# Editing a minibinder against Cas2

The surface considered here belongs to the bacterial CRISPR-associated endoribonuclease Cas2. It takes in helices, loops and strands, and mixes hydrophobic side chains with polar and charged ones.

Target sequence: MFIMVSYDIKDDVIRRRVQKIMEGFGERVQYSVFECLLTDSQYKTMKDKLQGIIDSSDSVRFYMLCDSCRKKIEYSGYNKILDDDQYFIV

Starting binder, 93 residues: SRLDRIAERFARARGQPGGAIQFRRPSPDEVEISAPVYDDEDPNSPDAIPRRERVTILRSEAEEFVRLLYRSLRELGIEVGGRDELIAFVNRQ

Predicted starting complex, target first:
């Protein structure tokens, strides 16, 4: 499944820890935006790890995109997107 | 061999929690393989953070790699379907 993750975290130490977690699960497309192609199990693990380190003042948003919605993504400038047609997961 | 060692590494990664292996085609002549790995850490620990292991091989090597991967998965007792579909994916023009 395709998950876009966007976060807004003020504390530098926590933000670097979140970035390290996200680099394990997906591809960075903006400073605080990642695109992830995950199994259900990977998605649950990612959310659990993030919830273990962020606090109530931090914001993390998870956008699960269906195939039709994902095809409607538009870009200006450099574009790096995970596409199911370009990936195989086992 | 080099492909054997890489395949064994990814087979072990597949056996970890959330260890699904991703294949992509970054160019017509390349296949990229990636998976989350937990170096020397307990993957079930709340403090464990994976790093993403990435390896790029030649497309001409990729079918052999997939066969070695599934052999290693079988030797570890890990049941994963989709071998023939994955072979078709890595051979796609």
């Amino acid at each position: 499944m395709f998950i876009m993750v966007s976060y807004d975290i003020k504390d530098d130490v926590i933000r670097r820890r979140v970035q390290k977690i996200m680099e394990g699960f997906g591809e960075r497309v903006q400073y605080s935006v990642f695109e992830c192609l995950l199994t259900d199990s990977q998605y649950k693990t990612m959310k659990d790890k993030l919830q273990g380190i962020i606090d109530s003042s931090d914001s993390v948003r998870f956008y699960m995109l269906c195939d039709s919605c994902r095809k409607k993504i538009e870009y200006s400038g450099y574009n790096k997107i995970l596409d199911d047609d370009q990936y195989f997961i086992v | 061999s080099r492909l054997d060692r890489i395949a064994e590494r990814f087979a072990r990664a597949r056996g970890q929690p959330g260890g699904a292996i991703q294949f992509r085609r970054p160019s017509p002549d390349e296949v990229e393989i990636s998976a989350p790995v937990y170096d020397d850490e307990d993957p079930n620990s709340p403090d464990a953070i994976p790093r993403r292991e990435r390896v790029t091989i030649l497309r001409s090597e990729a079918e052999e790699f997939v066969r070695l991967l599934y052999r290693s998965l079988r030797e570890l007792g890990i049941e994963v379907g989709g071998r023939d579909e994955l072979i078709a994916f890595v051979n796609r023009q």

All structures and changes in binding were computed, and none was measured. Each design was made by editing the best binder so far, called the reference. The first reference was the starting binder, which could not be placed reliably on the target.

## Ile21→Val + Arg24→Tyr

Ile21→Val + Arg24→Tyr against the reference was a predicted tie. Shortening a hydrophobic side chain and removing a positive charge, both in the binder's first strand, left its placement uncertain. Neither edit was kept.

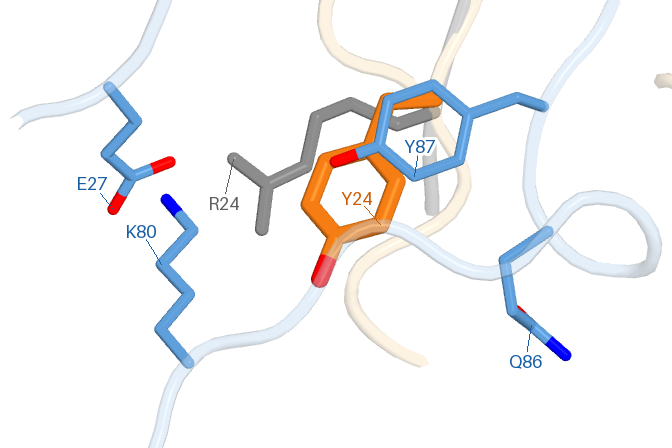
Arg24→Tyr, with the old side chain gray, the new one orange, and target Glu27, Lys80, Gln86 and Tyr87 blue. Throughout, dashed lines are the polar contacts of just the one model drawn; only those that persist from model to model count as bonds in the text.

## Tyr70→Ala + Leu86→Phe

Were the binder to take on Tyr70→Ala + Leu86→Phe, the expected result would be a loss of binding. Resizing side chains in its second and third helices may have disturbed its packing, but no dependable contacts explained the loss.

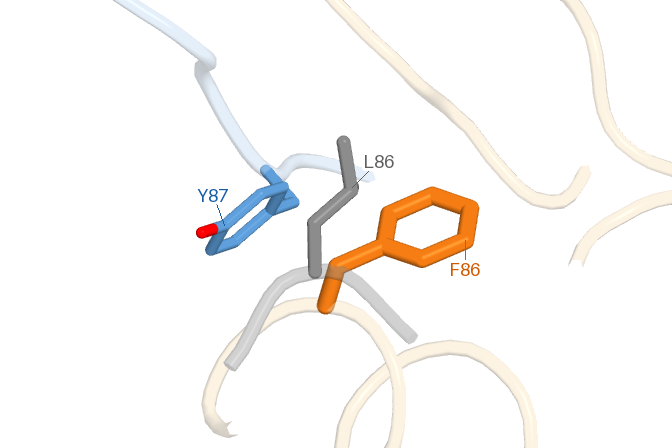
Leu86→Phe with target Tyr87, the old binder overlaid on the new pose.

## Ala20→Val + Leu86→Gln

When Ala20→Val + Leu86→Gln was introduced, the modelled complex was weaker. A loop residue grew and a helical one turned polar, with placement still unresolved. Both replacements of binder Leu86 had fared poorly, though neither was tested alone.

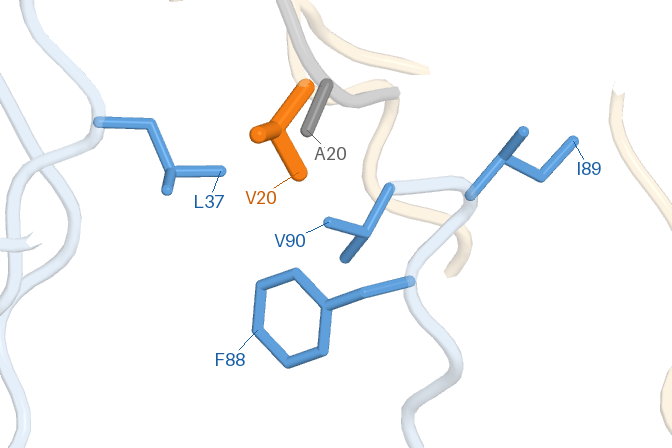
Ala20→Val with target Leu37, Phe88, Ile89 and Val90, the old binder overlaid on the new pose.

## Arg14→Tyr + Gln22→Ile

Under Arg14→Tyr + Gln22→Ile, predicted affinity hardly moved. A defined pose did emerge, with Tyr14 of the first helix against target Val90 and Ile22 of the first strand against target Tyr87. These hydrophobic contacts brought no evident advantage, and the reference stood.

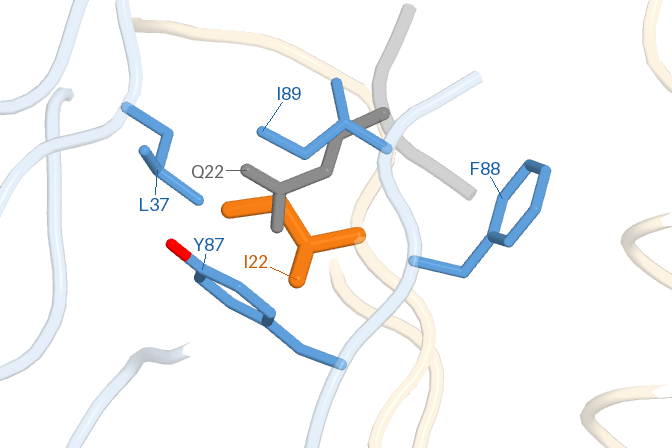
Gln22→Ile with target Leu37, Tyr87, Phe88 and Ile89.

## Ile21→Asp + Arg92→Tyr

The binder bearing Ile21→Asp + Arg92→Tyr was predicted to underperform the reference. Aspartate generally suits strands poorly, but its effect could not be separated from that of the edit in the terminal loop, and neither binder had a trustworthy pose.

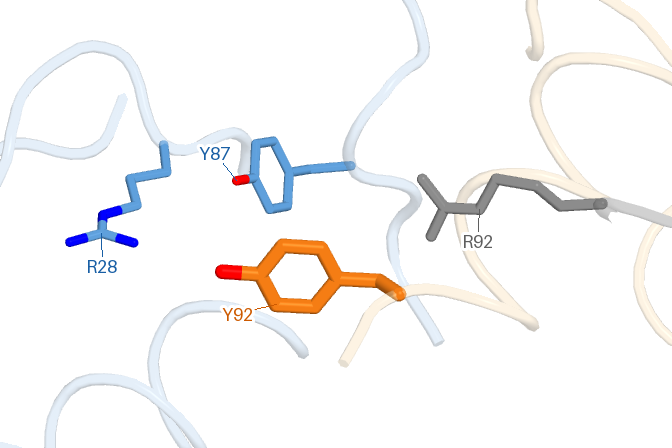
Arg92→Tyr with target Arg28 and Tyr87, the old binder overlaid on the new pose.

## Gly82→Phe + Phe89→Gly

Binding was computed for Gly82→Phe + Phe89→Gly, and the pair hurt it. A binder loop lost a flexible glycine while the third helix gained one. Either could have unsettled the fold, although no reliable complex showed the cause.

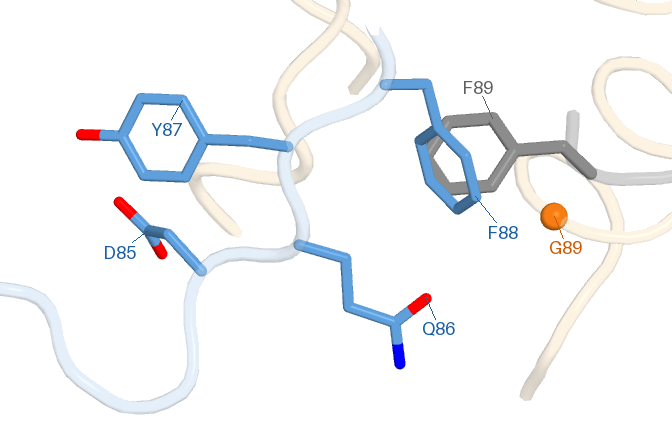
Phe89→Gly with target Asp85, Gln86, Tyr87 and Phe88.

## Ile21→Val + Arg52→Leu

Set against the reference, Ile21→Val + Arg52→Leu held the advantage in predicted binding. The binder now settled on the target, with Val21 forming a backbone hydrogen bond to the backbone of target Val90. In the third strand, Leu52 rested on target Gly24, whose lack of a side chain lets a nonpolar group approach closely.

Val21 had earlier appeared in a tie, which hinted that Leu52 mattered without isolating it. This design became the reference.

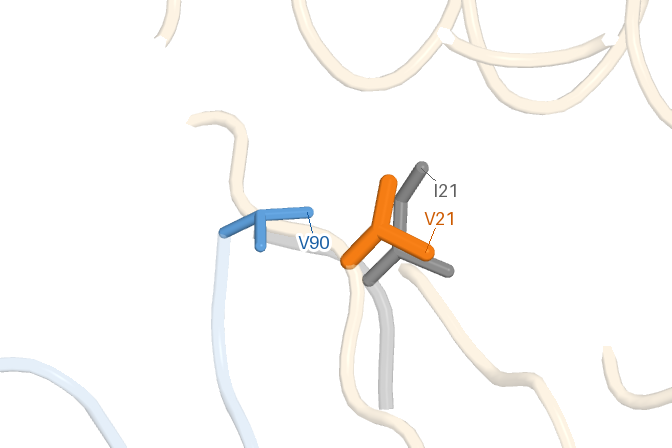
Ile21→Val with target Val90.

## Pro26→Trp + Pro36→Gln

Taking on Pro26→Trp + Pro36→Gln gave the binder a large predicted improvement. Its loop residue Pro26 had made no lasting contact, whereas Trp26 lay against target Lys80 and Ile81 and hydrogen-bonded, backbone to backbone, with target Leu82 and Asp83. In the second strand, Pro36 had only grazed target Gly24 and Gln42. Gln36 hydrogen-bonded to that glycine's backbone and to that glutamine, and packed against target Phe25 and Gln42.

Elsewhere, binder Gln22 gained hydrogen bonds to the target's Gln42 and Leu37 backbone, binder Arg24 formed a salt bridge with target Glu35, and binder Pro50 left target Lys49. Proline restricts the backbone and lacks an amide hydrogen, so its removal may have helped alongside the new side chains. Both edits were carried forward, their separate shares unknown.

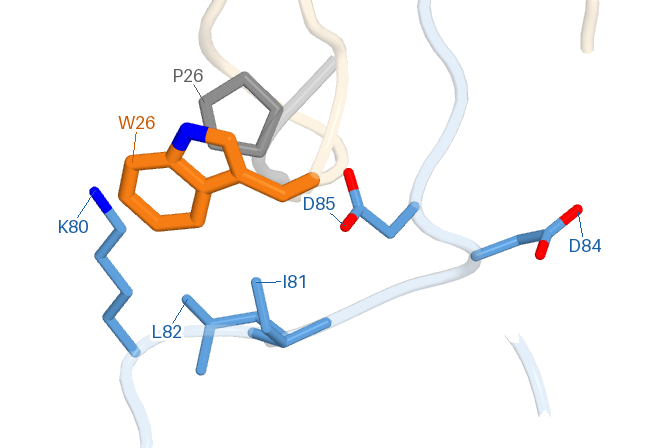
Pro26→Trp with target Lys80, Ile81, Leu82, Asp84 and Asp85, the old binder overlaid on the new pose.

## Pro28→Gly + Phe89→Leu

With Pro28→Gly + Phe89→Leu introduced, the modelled complex was about as tight as before. Binder Leu89 covered target Gln86, Tyr87 and Phe88 as phenylalanine had, suggesting that the ring was dispensable. Loop position 28 lost only faint contacts. Binder Arg25 gained a salt bridge to target Asp84, while Trp26 lost its bond to target Leu82. The edits were dropped.

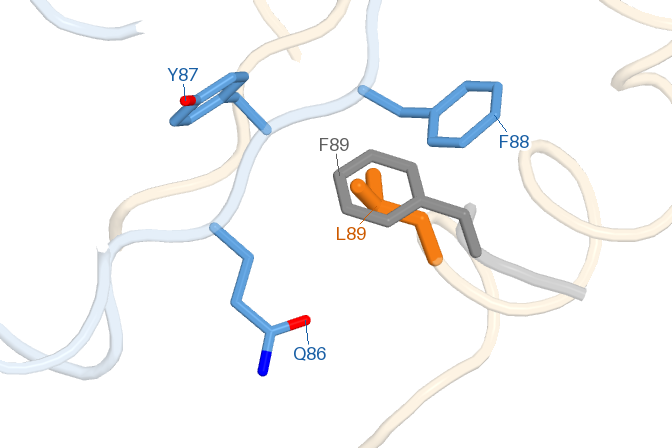
Phe89→Leu with target Gln86, Tyr87 and Phe88.

## Gly18→Asp + Gln22→Val

Under Gly18→Asp + Gln22→Val, predicted affinity rose. The binder's loop residue Gly18 had merely brushed target Gln42. Asp18 hydrogen-bonded to target Ser41 and Thr45, whose hydroxyls suit a carboxylate, and through its backbone to Gln42. Binder Val22 gave up glutamine's hydrogen bonds but stayed against target Leu37 and Ile89, a plausible setting for a nonpolar, strand-favoring residue. Either edit could have supplied the gain, and both entered the reference.

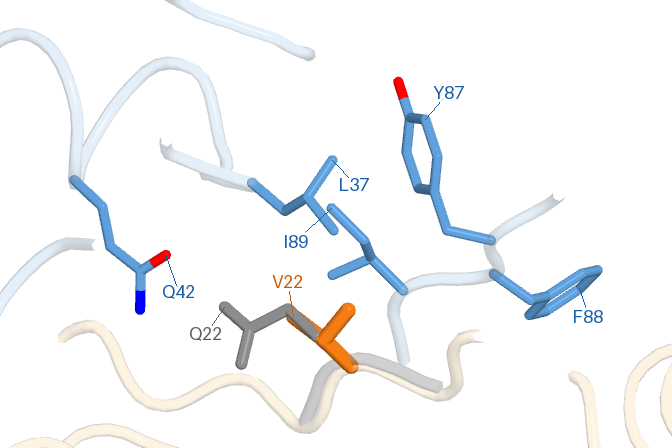
Gln22→Val with target Leu37, Gln42, Tyr87, Phe88 and Ile89.

## Arg24→Gln + Glu32→Asp

The binder bearing Arg24→Gln + Glu32→Asp fell short of the reference in predicted binding. Its Arg24 had by now paired with target Asp85, and glutamine reduced that salt bridge to a hydrogen bond. In the second strand, the shorter Asp32 lost the bridge to target Lys80. Binder Trp26 and Ser27 also shed contacts with target Ile81 and Leu82. Charge and reach may both have mattered.

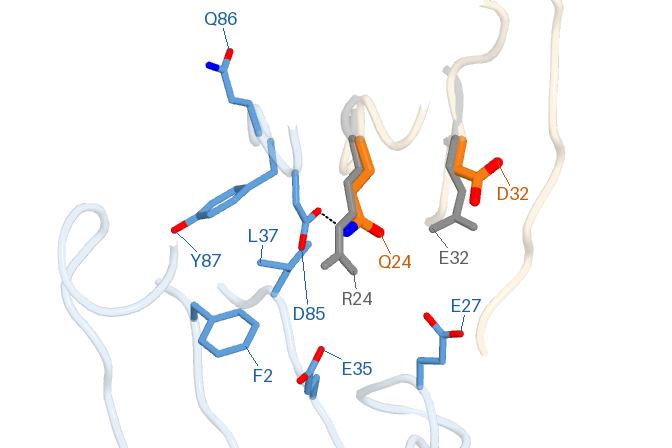
Arg24→Gln + Glu32→Asp with target residues including Glu35, Leu37, Asp85 and Tyr87.

## Arg54→Gln + Glu85→Arg

Binding was modelled for Arg54→Gln + Glu85→Arg, which neither helped nor hurt. Binder Arg54, in the third strand, had only glancing contacts to lose. Position 85, in the third helix, leaned on target Phe88 with either charge, probably through the side chain's hydrocarbon portion. The reference was retained.

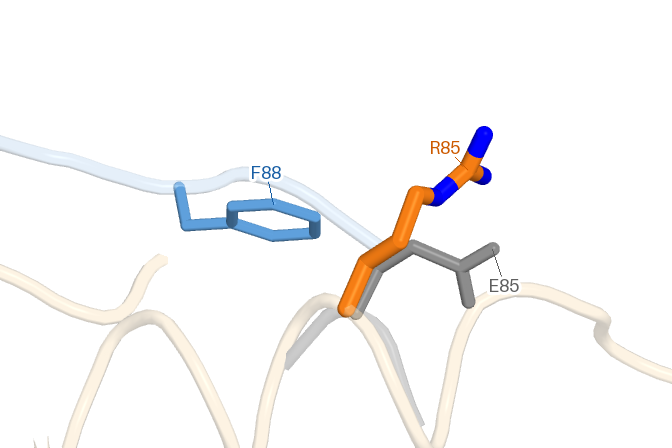
Glu85→Arg with target Phe88.

## Phe23→Ser + Pro50→Gly

Between Phe23→Ser + Pro50→Gly and the reference, predicted binding favored the reference. In the first strand, Ser23 preserved backbone pairing with target Phe88, but the loop residue Gly50 lost proline's snug fit on target Gly24 and Phe25. Binder Arg24 also parted from target Asp85 and Tyr87. New polar contacts, including a salt bridge from binder Arg25 to target Glu27, apparently failed to compensate.

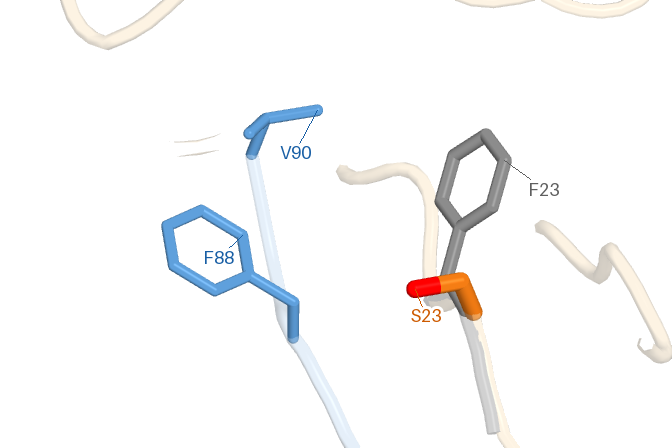
Phe23→Ser with target Phe88 and Val90.

## Ala48→Ser + Arg51→Leu

Were the binder to adopt Ala48→Ser + Arg51→Leu, little change in binding would be expected. Its loop residue Ser48 added a side-chain hydrogen bond to target Lys49, possibly worth little in competition with water. Binder Leu51, in the third strand, skimmed target Gly24 as arginine had, and Gln36 lost its packing against target Gln42. Neither edit was kept.

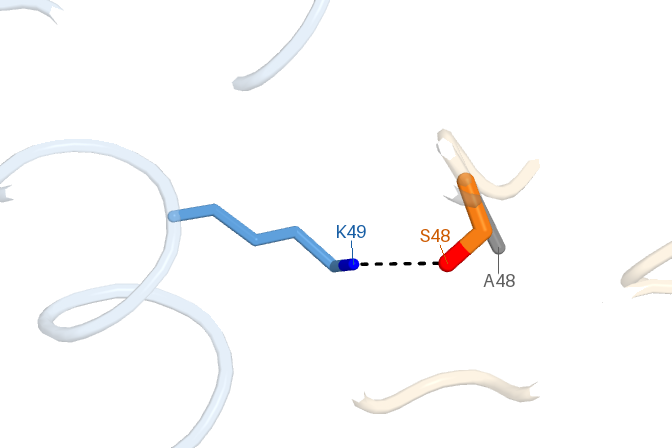
Ala48→Ser with target Lys49.

## Gln36→Ser + Phe89→Met

When Gln36→Ser + Phe89→Met was introduced, the predicted strength of the complex was much the same. Binder Ser36 kept only the hydrogen bond to the target's Gly24 backbone, and Met89 touched target Gln86 and Tyr87 but no longer Phe88. Gains elsewhere, such as binder Phe23 meeting target Val90, may have offset the losses. The reference stood.

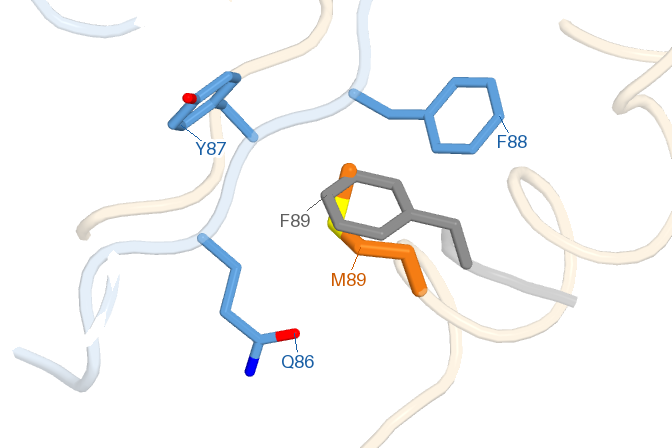
Phe89→Met with target Gln86, Tyr87 and Phe88.

## Trp26→Tyr + Tyr38→His

Under Trp26→Tyr + Tyr38→His, computed affinity stayed about level. Binder Tyr26 reproduced tryptophan's packing against target Lys80, Ile81 and Asp85, along with its backbone bonds, so a smaller aromatic seemed sufficient. Binder loop position 38 had scarcely engaged the target. These edits were also set aside.

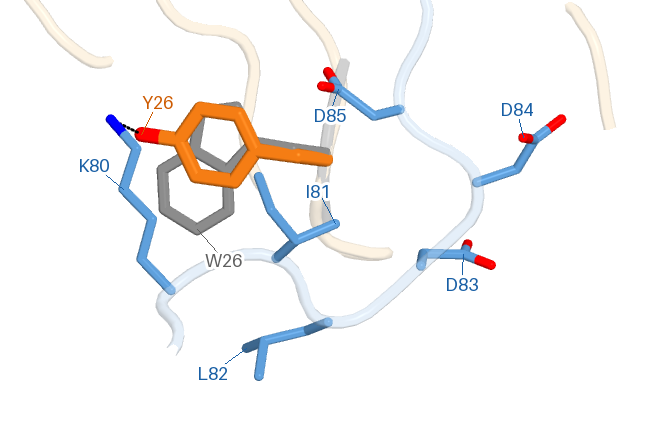
Trp26→Tyr with target Lys80 through Asp85.

## The resulting binder and its interface

The best design combined Gly18→Asp + Ile21→Val + Gln22→Val + Pro26→Trp + Pro36→Gln + Arg52→Leu. It was predicted to bind far better than the starting binder, through a confidently modelled interface.

Final sequence: SRLDRIAERFARARGQPDGAVVFRRWSPDEVEISAQVYDDEDPNSPDAIPRLERVTILRSEAEEFVRLLYRSLRELGIEVGGRDELIAFVNRQ

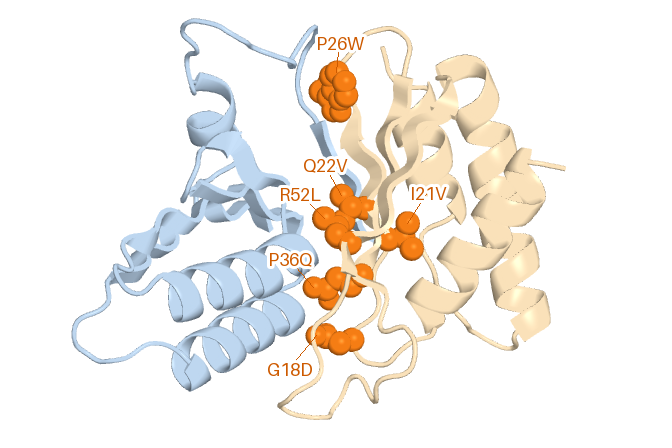
The whole final complex, with the target pale blue, the binder pale orange, and side chains that differ from the start as orange spheres.

The predictions favored a binder whose residues 21, 23 and 25 paired backbones with target Val90, Phe88 and Gln86, with an aromatic at 26 continuing along the adjoining target loop. Nonpolar side chains suited binder positions 22, 86 and 89 around the target's terminal strand, and 50 and 52 over target Gly24. The favored polar groups on the binder were Asp18 facing target Ser41 and Thr45, a hydrogen-bonding side chain at 36, and Arg24 and Glu32 opposite target Asp85 and Lys80.

Because edits came in pairs, the cautions remained tentative. The predictions disfavored binders with proline at 26 and 36, aspartate at 21, serine at 23, glycine at 50 or 89, phenylalanine or glutamine at 86, or side chains at 24 and 32 too neutral or too short to keep their salt bridges.